Side-chain replacements in an antibody Fv against an Hpt domain-containing protein

The target is an Hpt domain-containing protein from Zooshikella.

Target sequence: MEHIDLAALQELQEVMEDEYNQLVETFIRDSEQRIAAMDEALAEHDAEQMRELAHSLKGSCLNMFITPLAHLAREIENLARERQLEPISPLILGLQQEFKTVSRLLKETLTD

Starting Fv, numbered sequentially along each chain: VH: EVQLVESGGGLVQPGGSLRLSCAASGFSIRFHPVHWVRQAPGKGLEWVAATNVIQDEETYADSVKGRFTISADTSKNTAYLQMNSLRAEDTAVYYCARGGIVDPHGLDYWGQGTLVTVSS VL: DIQMTQSPSSLSASVGDRVTITCRASQSILDFLAWYQQKPGKAPKLLIYSASTLQSGVPSRFSGSRSGTDFTLTISSLQPEDFATYYCQQYFSGATFGQGTKVEIK

All structures and outcomes here are computed predictions, untested by experiment.

The first design puts asparagine in place of VH Pro104, in CDR-H3. Checked in silico, it looks like an upgrade. Proline only grazes the target's Asp30 and Arg34, whereas asparagine rests against target Leu23 and Thr26. Removing the proline ring may free the loop to settle against this helical surface. The design becomes the incumbent, the best so far and the basis for further replacements.

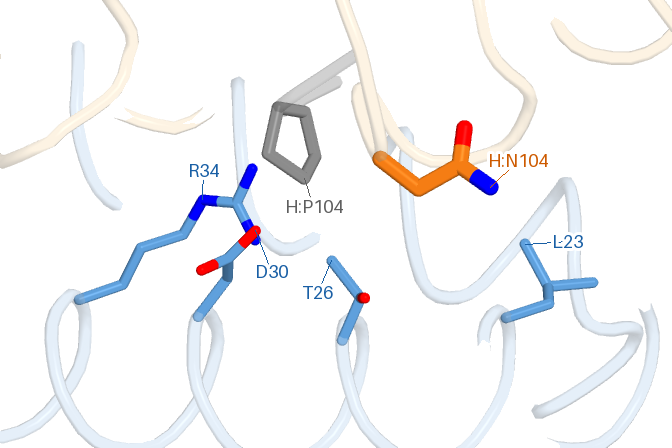
Asparagine (orange) in place of VH Pro104 (gray), with target Leu23, Thr26, Asp30 and Arg34 in blue. The close-ups each come from a single predicted structure, whose polar contacts are dashed; only those that persist from model to model count as bonds in the text.

The binder bearing glutamine in place of VH Asn52, in CDR-H2, is predicted to perform like the incumbent. Although one methylene longer, the new amide still only brushes target Asn63. Nearby, VH Val102 trades target Ser60 for Thr26, while VL Gln27 loses a hydrogen bond to target Glu52. The replacement is not kept.

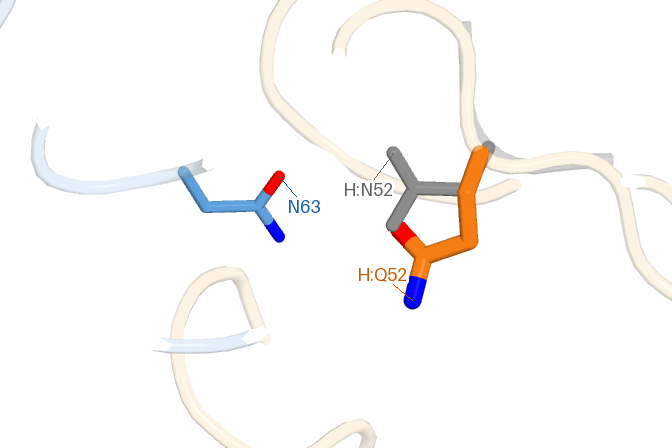
Glutamine in place of VH Asn52, with target Asn63.

With threonine in place of VH Arg30, in CDR-H1, and proline back in place of VH Asn104, the model indicates impaired binding. The arginine's salt bridge to target Glu11 disappears, as does the packing of VH Phe31 against that glutamate. Proline also gives up the contacts with target Leu23 and Thr26. Undoing the earlier gain could explain the decline, so the cost of losing arginine is uncertain.

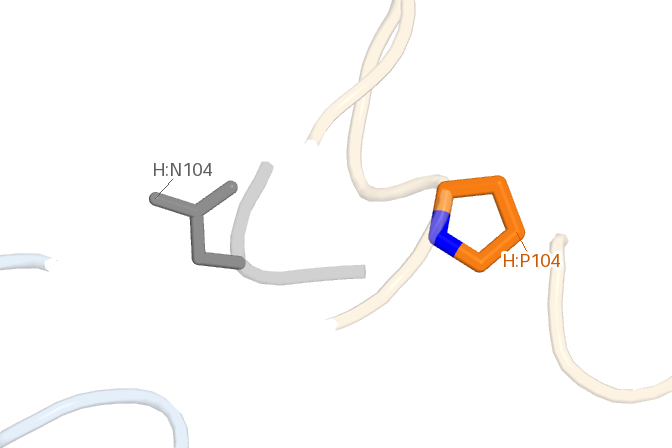
Proline in place of VH Asn104, with the old binder laid onto the new pose and no target residue near enough to draw.

Proline in place of VH Arg30, together with valine in place of VH Asn52, looks like a downgrade in silico. Proline cannot form the salt bridge to target Glu11, and valine makes no better contact with target Asn63 than asparagine does. Proline might also strain CDR-H1, but the two effects cannot be separated. The incumbent stands.

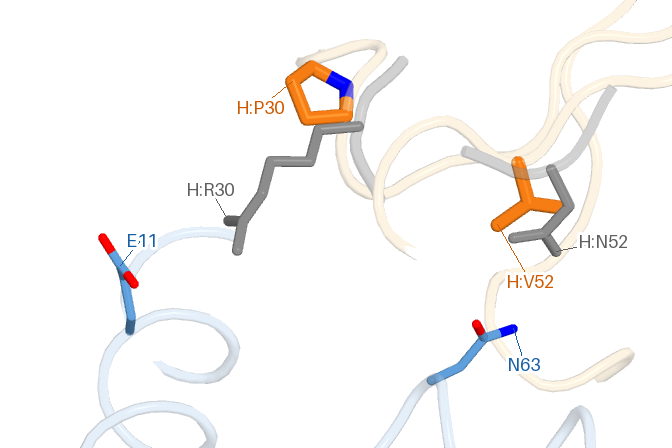
Proline in place of VH Arg30 and valine in place of VH Asn52, with target Glu11 and Asn63.

The binder with isoleucine in place of VH Glu57, in CDR-H2, underperforms the incumbent in the prediction. Glutamate hydrogen-bonds to target His55, while isoleucine, branched and nonpolar, finds no stable partner. CDR-H3 also loses contact with target Ser60 and Thr26, and VH Asp103 comes close to the like-charged target Asp30. The penalty may therefore extend beyond the missing bond.

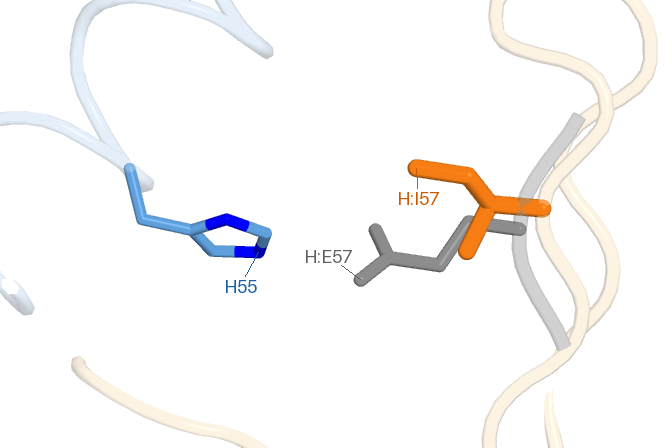
Isoleucine in place of VH Glu57, with target His55.

For tyrosine in place of the same VH Glu57, modelled binding is essentially unaltered. The hydrogen bond to target His55 is again lost, but the aromatic ring now packs against the histidine. One kind of contact apparently substitutes for the other, which isoleucine does not achieve. Glutamate stays.

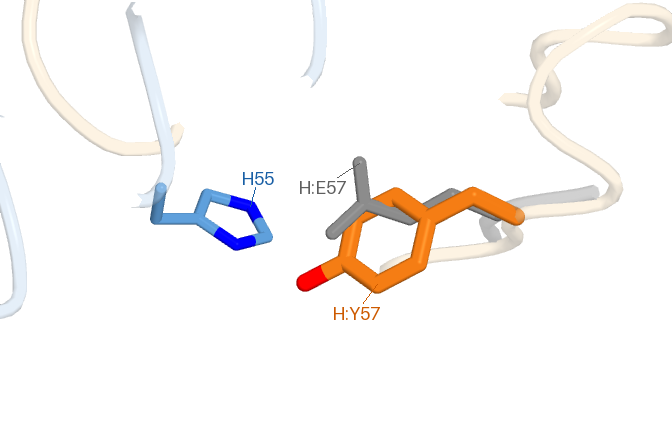
Tyrosine in place of VH Glu57, with target His55.

The next design has isoleucine in place of VH Asn52 and serine in place of VH Glu57, and computationally it is a step down. Isoleucine merely skims target Asn63, and the short serine fails to engage target His55. Packing of VH Gln55 on target Asn63 and of VH Val102 on target Ser60 also goes, along with a hydrogen bond from VL Tyr49 to target Gln22. The result resembles the earlier loss of His55 contact, though either replacement could contribute. Neither is kept.

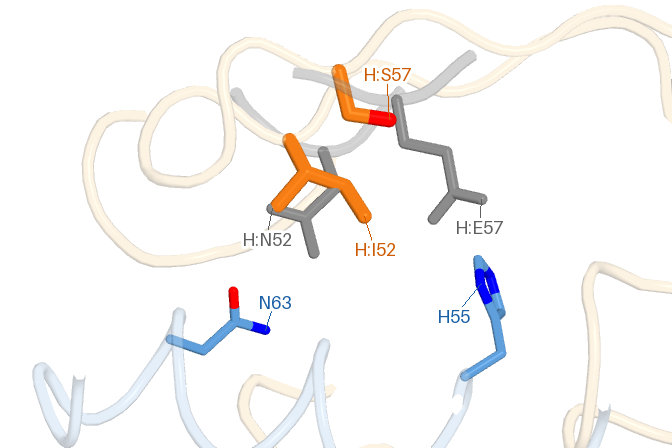
Isoleucine in place of VH Asn52 and serine in place of VH Glu57, with target His55 and Asn63.

A binder combining glutamine in place of VH Asn52 with asparagine in place of VL Ser93, in CDR-L3, is predicted to outperform the incumbent. Both positions go from marginal contact to hydrogen bonding: VH Gln52 with target Asn63, and VL Asn93 with target Glu52. A bond from VL Ser50 to target Arg29 is lost. Since the glutamine alone makes no difference, the gain probably comes from VL Asn93, whose amide can donate a bond to a carboxylate, or from the combination. Both pass into the new incumbent.

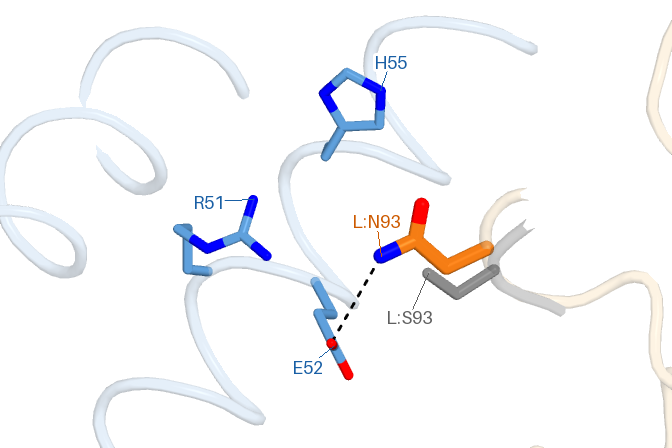
Asparagine in place of VL Ser93, with target Arg51, Glu52 and His55.

With leucine in place of VH Gly106, in CDR-H3, and isoleucine in place of VL Leu30, in CDR-L1, the model reports improved binding. Neither residue at VH 106 holds a contact with the target, so any effect there is presumably indirect. VL Ile30 keeps target Gln33 and exchanges Arg34 for Ala37, a small nonpolar partner. VH Ile101 gains packing on target Asn63, and VH Val102 shifts from target Leu23 to Thr26. Yet VH Glu57 loses its bond to target His55, and VH Asp103 approaches target Asp30. These mixed changes do not clearly explain the gain or assign it to one replacement. The pair is carried forward as the incumbent.

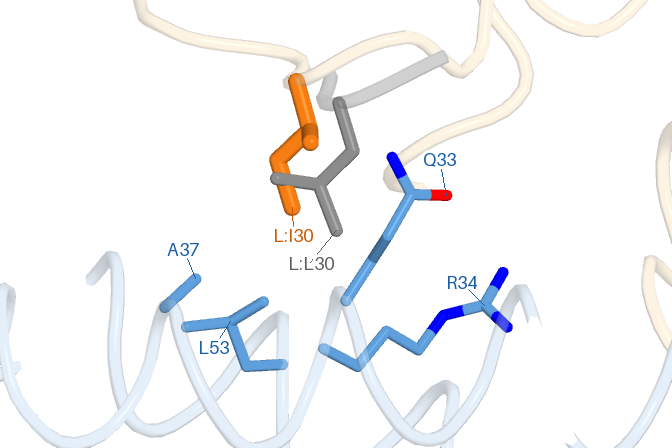
Isoleucine in place of VL Leu30, with target Gln33, Arg34, Ala37 and Leu53.

Tested in silico, isoleucine in place of VL Phe92, in CDR-L3, comes out even. Phenylalanine lies across target Gln49, Glu52 and Leu53, and its backbone hydrogen-bonds to target Ser56. Isoleucine retains only the Leu53 contact, and bonds from VH Gln52 to target Asn63 and from VL Asp31 to target Gln33 lapse. VH Gln55 regains packing on target Gly59, but it is unclear why the losses cost so little. Phenylalanine remains.

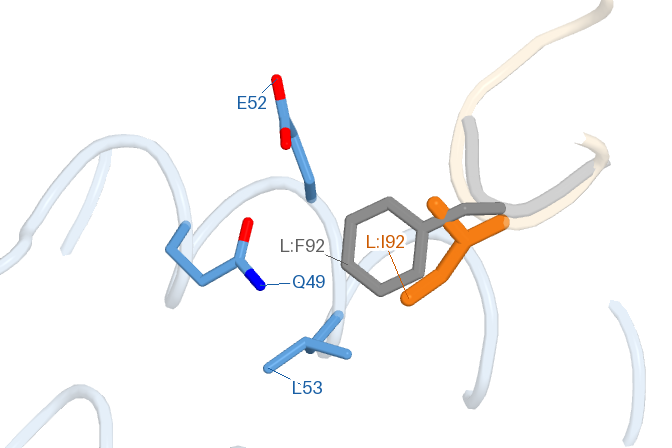
Isoleucine in place of VL Phe92, with target Gln49, Glu52 and Leu53.

The binder carrying tyrosine in place of VL Phe92 and lysine in place of VL Asn93 is expected to match the incumbent. Tyrosine keeps target Leu53 and hydrogen-bonds to target Gln49. Lysine gives up the bond to target Glu52, while still lying against it, and forms a salt bridge with target Glu48. VL Gln27 meanwhile loses its bonds to target Gln49 and Glu52. The new polar contacts seem only to offset the old, and the incumbent is retained.

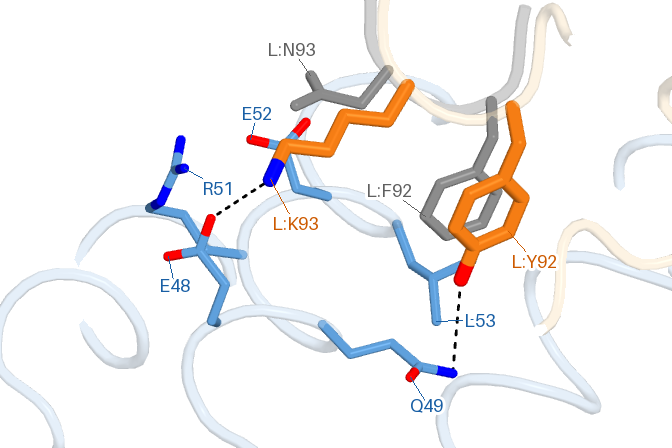
Tyrosine in place of VL Phe92 and lysine in place of VL Asn93, with target Glu48, Gln49, Arg51, Glu52 and Leu53.

For methionine in place of VL Phe92, computed binding is about the same. The flexible side chain loses all the ring's packing, leaving only the backbone bond to target Ser56. Taken with isoleucine and tyrosine, this suggests that the position tolerates varied bulky side chains without depending on any one contact. Methionine is not adopted.

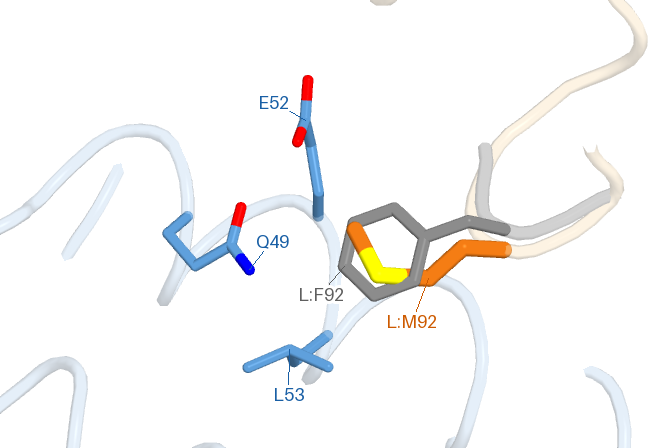
Methionine in place of VL Phe92, with target Gln49, Glu52 and Leu53.

Histidine in place of VH Glu57, paired with serine in place of VH Ile101 in CDR-H3, looks like a downgrade when modelled. Glutamate by now only grazes target His55, and histidine makes no lasting contact. Serine preserves the backbone bond to target Asn63 but loses isoleucine's packing against target Met16, Leu23 and Asn63. Uncovering this largely hydrophobic patch is the likelier cause, although the replacements are not tested separately. Both are discarded.

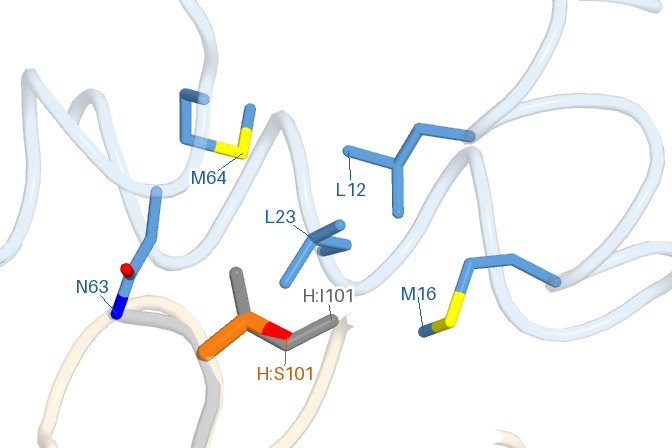
Serine in place of VH Ile101, with target Leu12, Met16, Leu23, Asn63 and Met64.

The binder with serine in place of VH Arg30 and valine in place of VH Gln52 is predicted to perform on a par with the incumbent. It loses both the salt bridge to target Glu11 and the glutamine's bond to target Asn63, while VH Ile54 gains packing on Asn63. Neither polar contact appears essential here, which cautions against blaming the earlier declines on the missing arginine alone. The incumbent is unchanged.

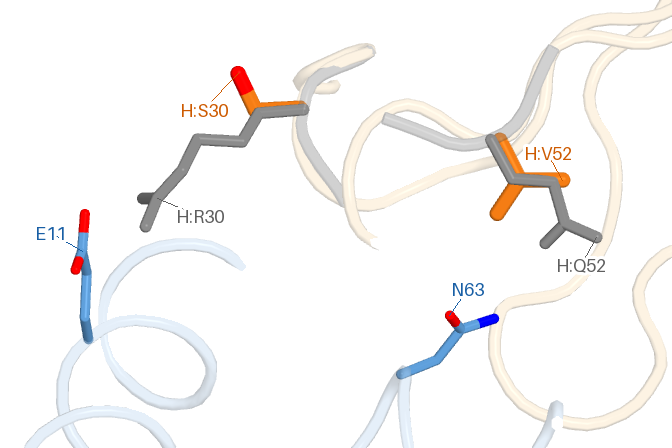
Serine in place of VH Arg30 and valine in place of VH Gln52, with target Glu11 and Asn63.

With threonine in place of VH Glu58, in CDR-H2, and aspartate in place of VL Asn93, the model shows little change in binding. VH 58 has no settled target contact in either form. Aspartate makes a salt bridge with target Arg51, but exchanges the hydrogen bond to target Glu52 for a like-charge encounter, and VL Gln27 loses its bond to target Gln49. Attraction and repulsion plausibly cancel, and neither replacement is kept.

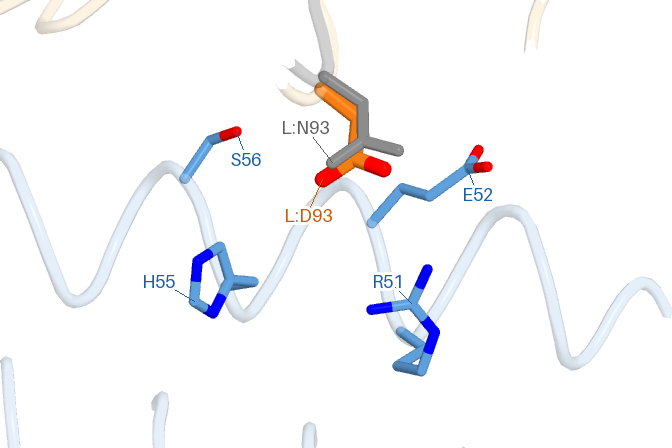
Aspartate in place of VL Asn93, with target Arg51, Glu52, His55 and Ser56.

The best design overall therefore carries VH Gln52, Asn104 and Leu106 with VL Ile30 and Asn93. It is predicted to bind far better than the starting Fv, with a confidently modelled interface.

Final sequence: VH: EVQLVESGGGLVQPGGSLRLSCAASGFSIRFHPVHWVRQAPGKGLEWVAATQVIQDEETYADSVKGRFTISADTSKNTAYLQMNSLRAEDTAVYYCARGGIVDNHLLDYWGQGTLVTVSS VL: DIQMTQSPSSLSASVGDRVTITCRASQSIIDFLAWYQQKPGKAPKLLIYSASTLQSGVPSRFSGSRSGTDFTLTISSLQPEDFATYYCQQYFNGATFGQGTKVEIK

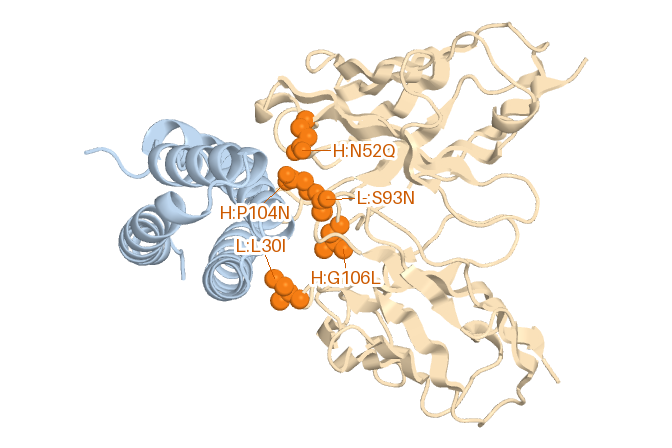
The final complex, with the target pale blue, the binder pale orange and side chains that differ from the start as orange spheres.

For this target, the predictions favor hydrophobic side chains over the exposed nonpolar surface. VH Phe31 covers target Leu12, Val15 and Phe65, with VH Ile54 also on Phe65. VH Ile101 covers target Met16 and Leu23, and VH Val102 meets target Thr26 and Phe27. VL Ile30 and Phe32 lie along the target helix from Asp30 to Ala37. Of these positions, only VH 101 and VL 30 are varied, and never alone.

Amides suit the polar sites: VH Gln52 and Gln55 at target Asn63, and VL Gln27 and Asn93 at target Glu52. Either charge at VL 93 finds a partner without evident gain. VL 92 accepts several bulky residues, VH 57 does as well with tyrosine as with glutamate, and the salt bridge from VH Arg30 appears dispensable.

The predictions argue against proline at VH 104, where asparagine is preferred even though its direct contacts do not persist in the final model, and against isoleucine at VH 57. Less certainly, because they occur only in paired replacements, they also disfavor serine at VH 101, serine or histidine at VH 57, and proline at VH 30.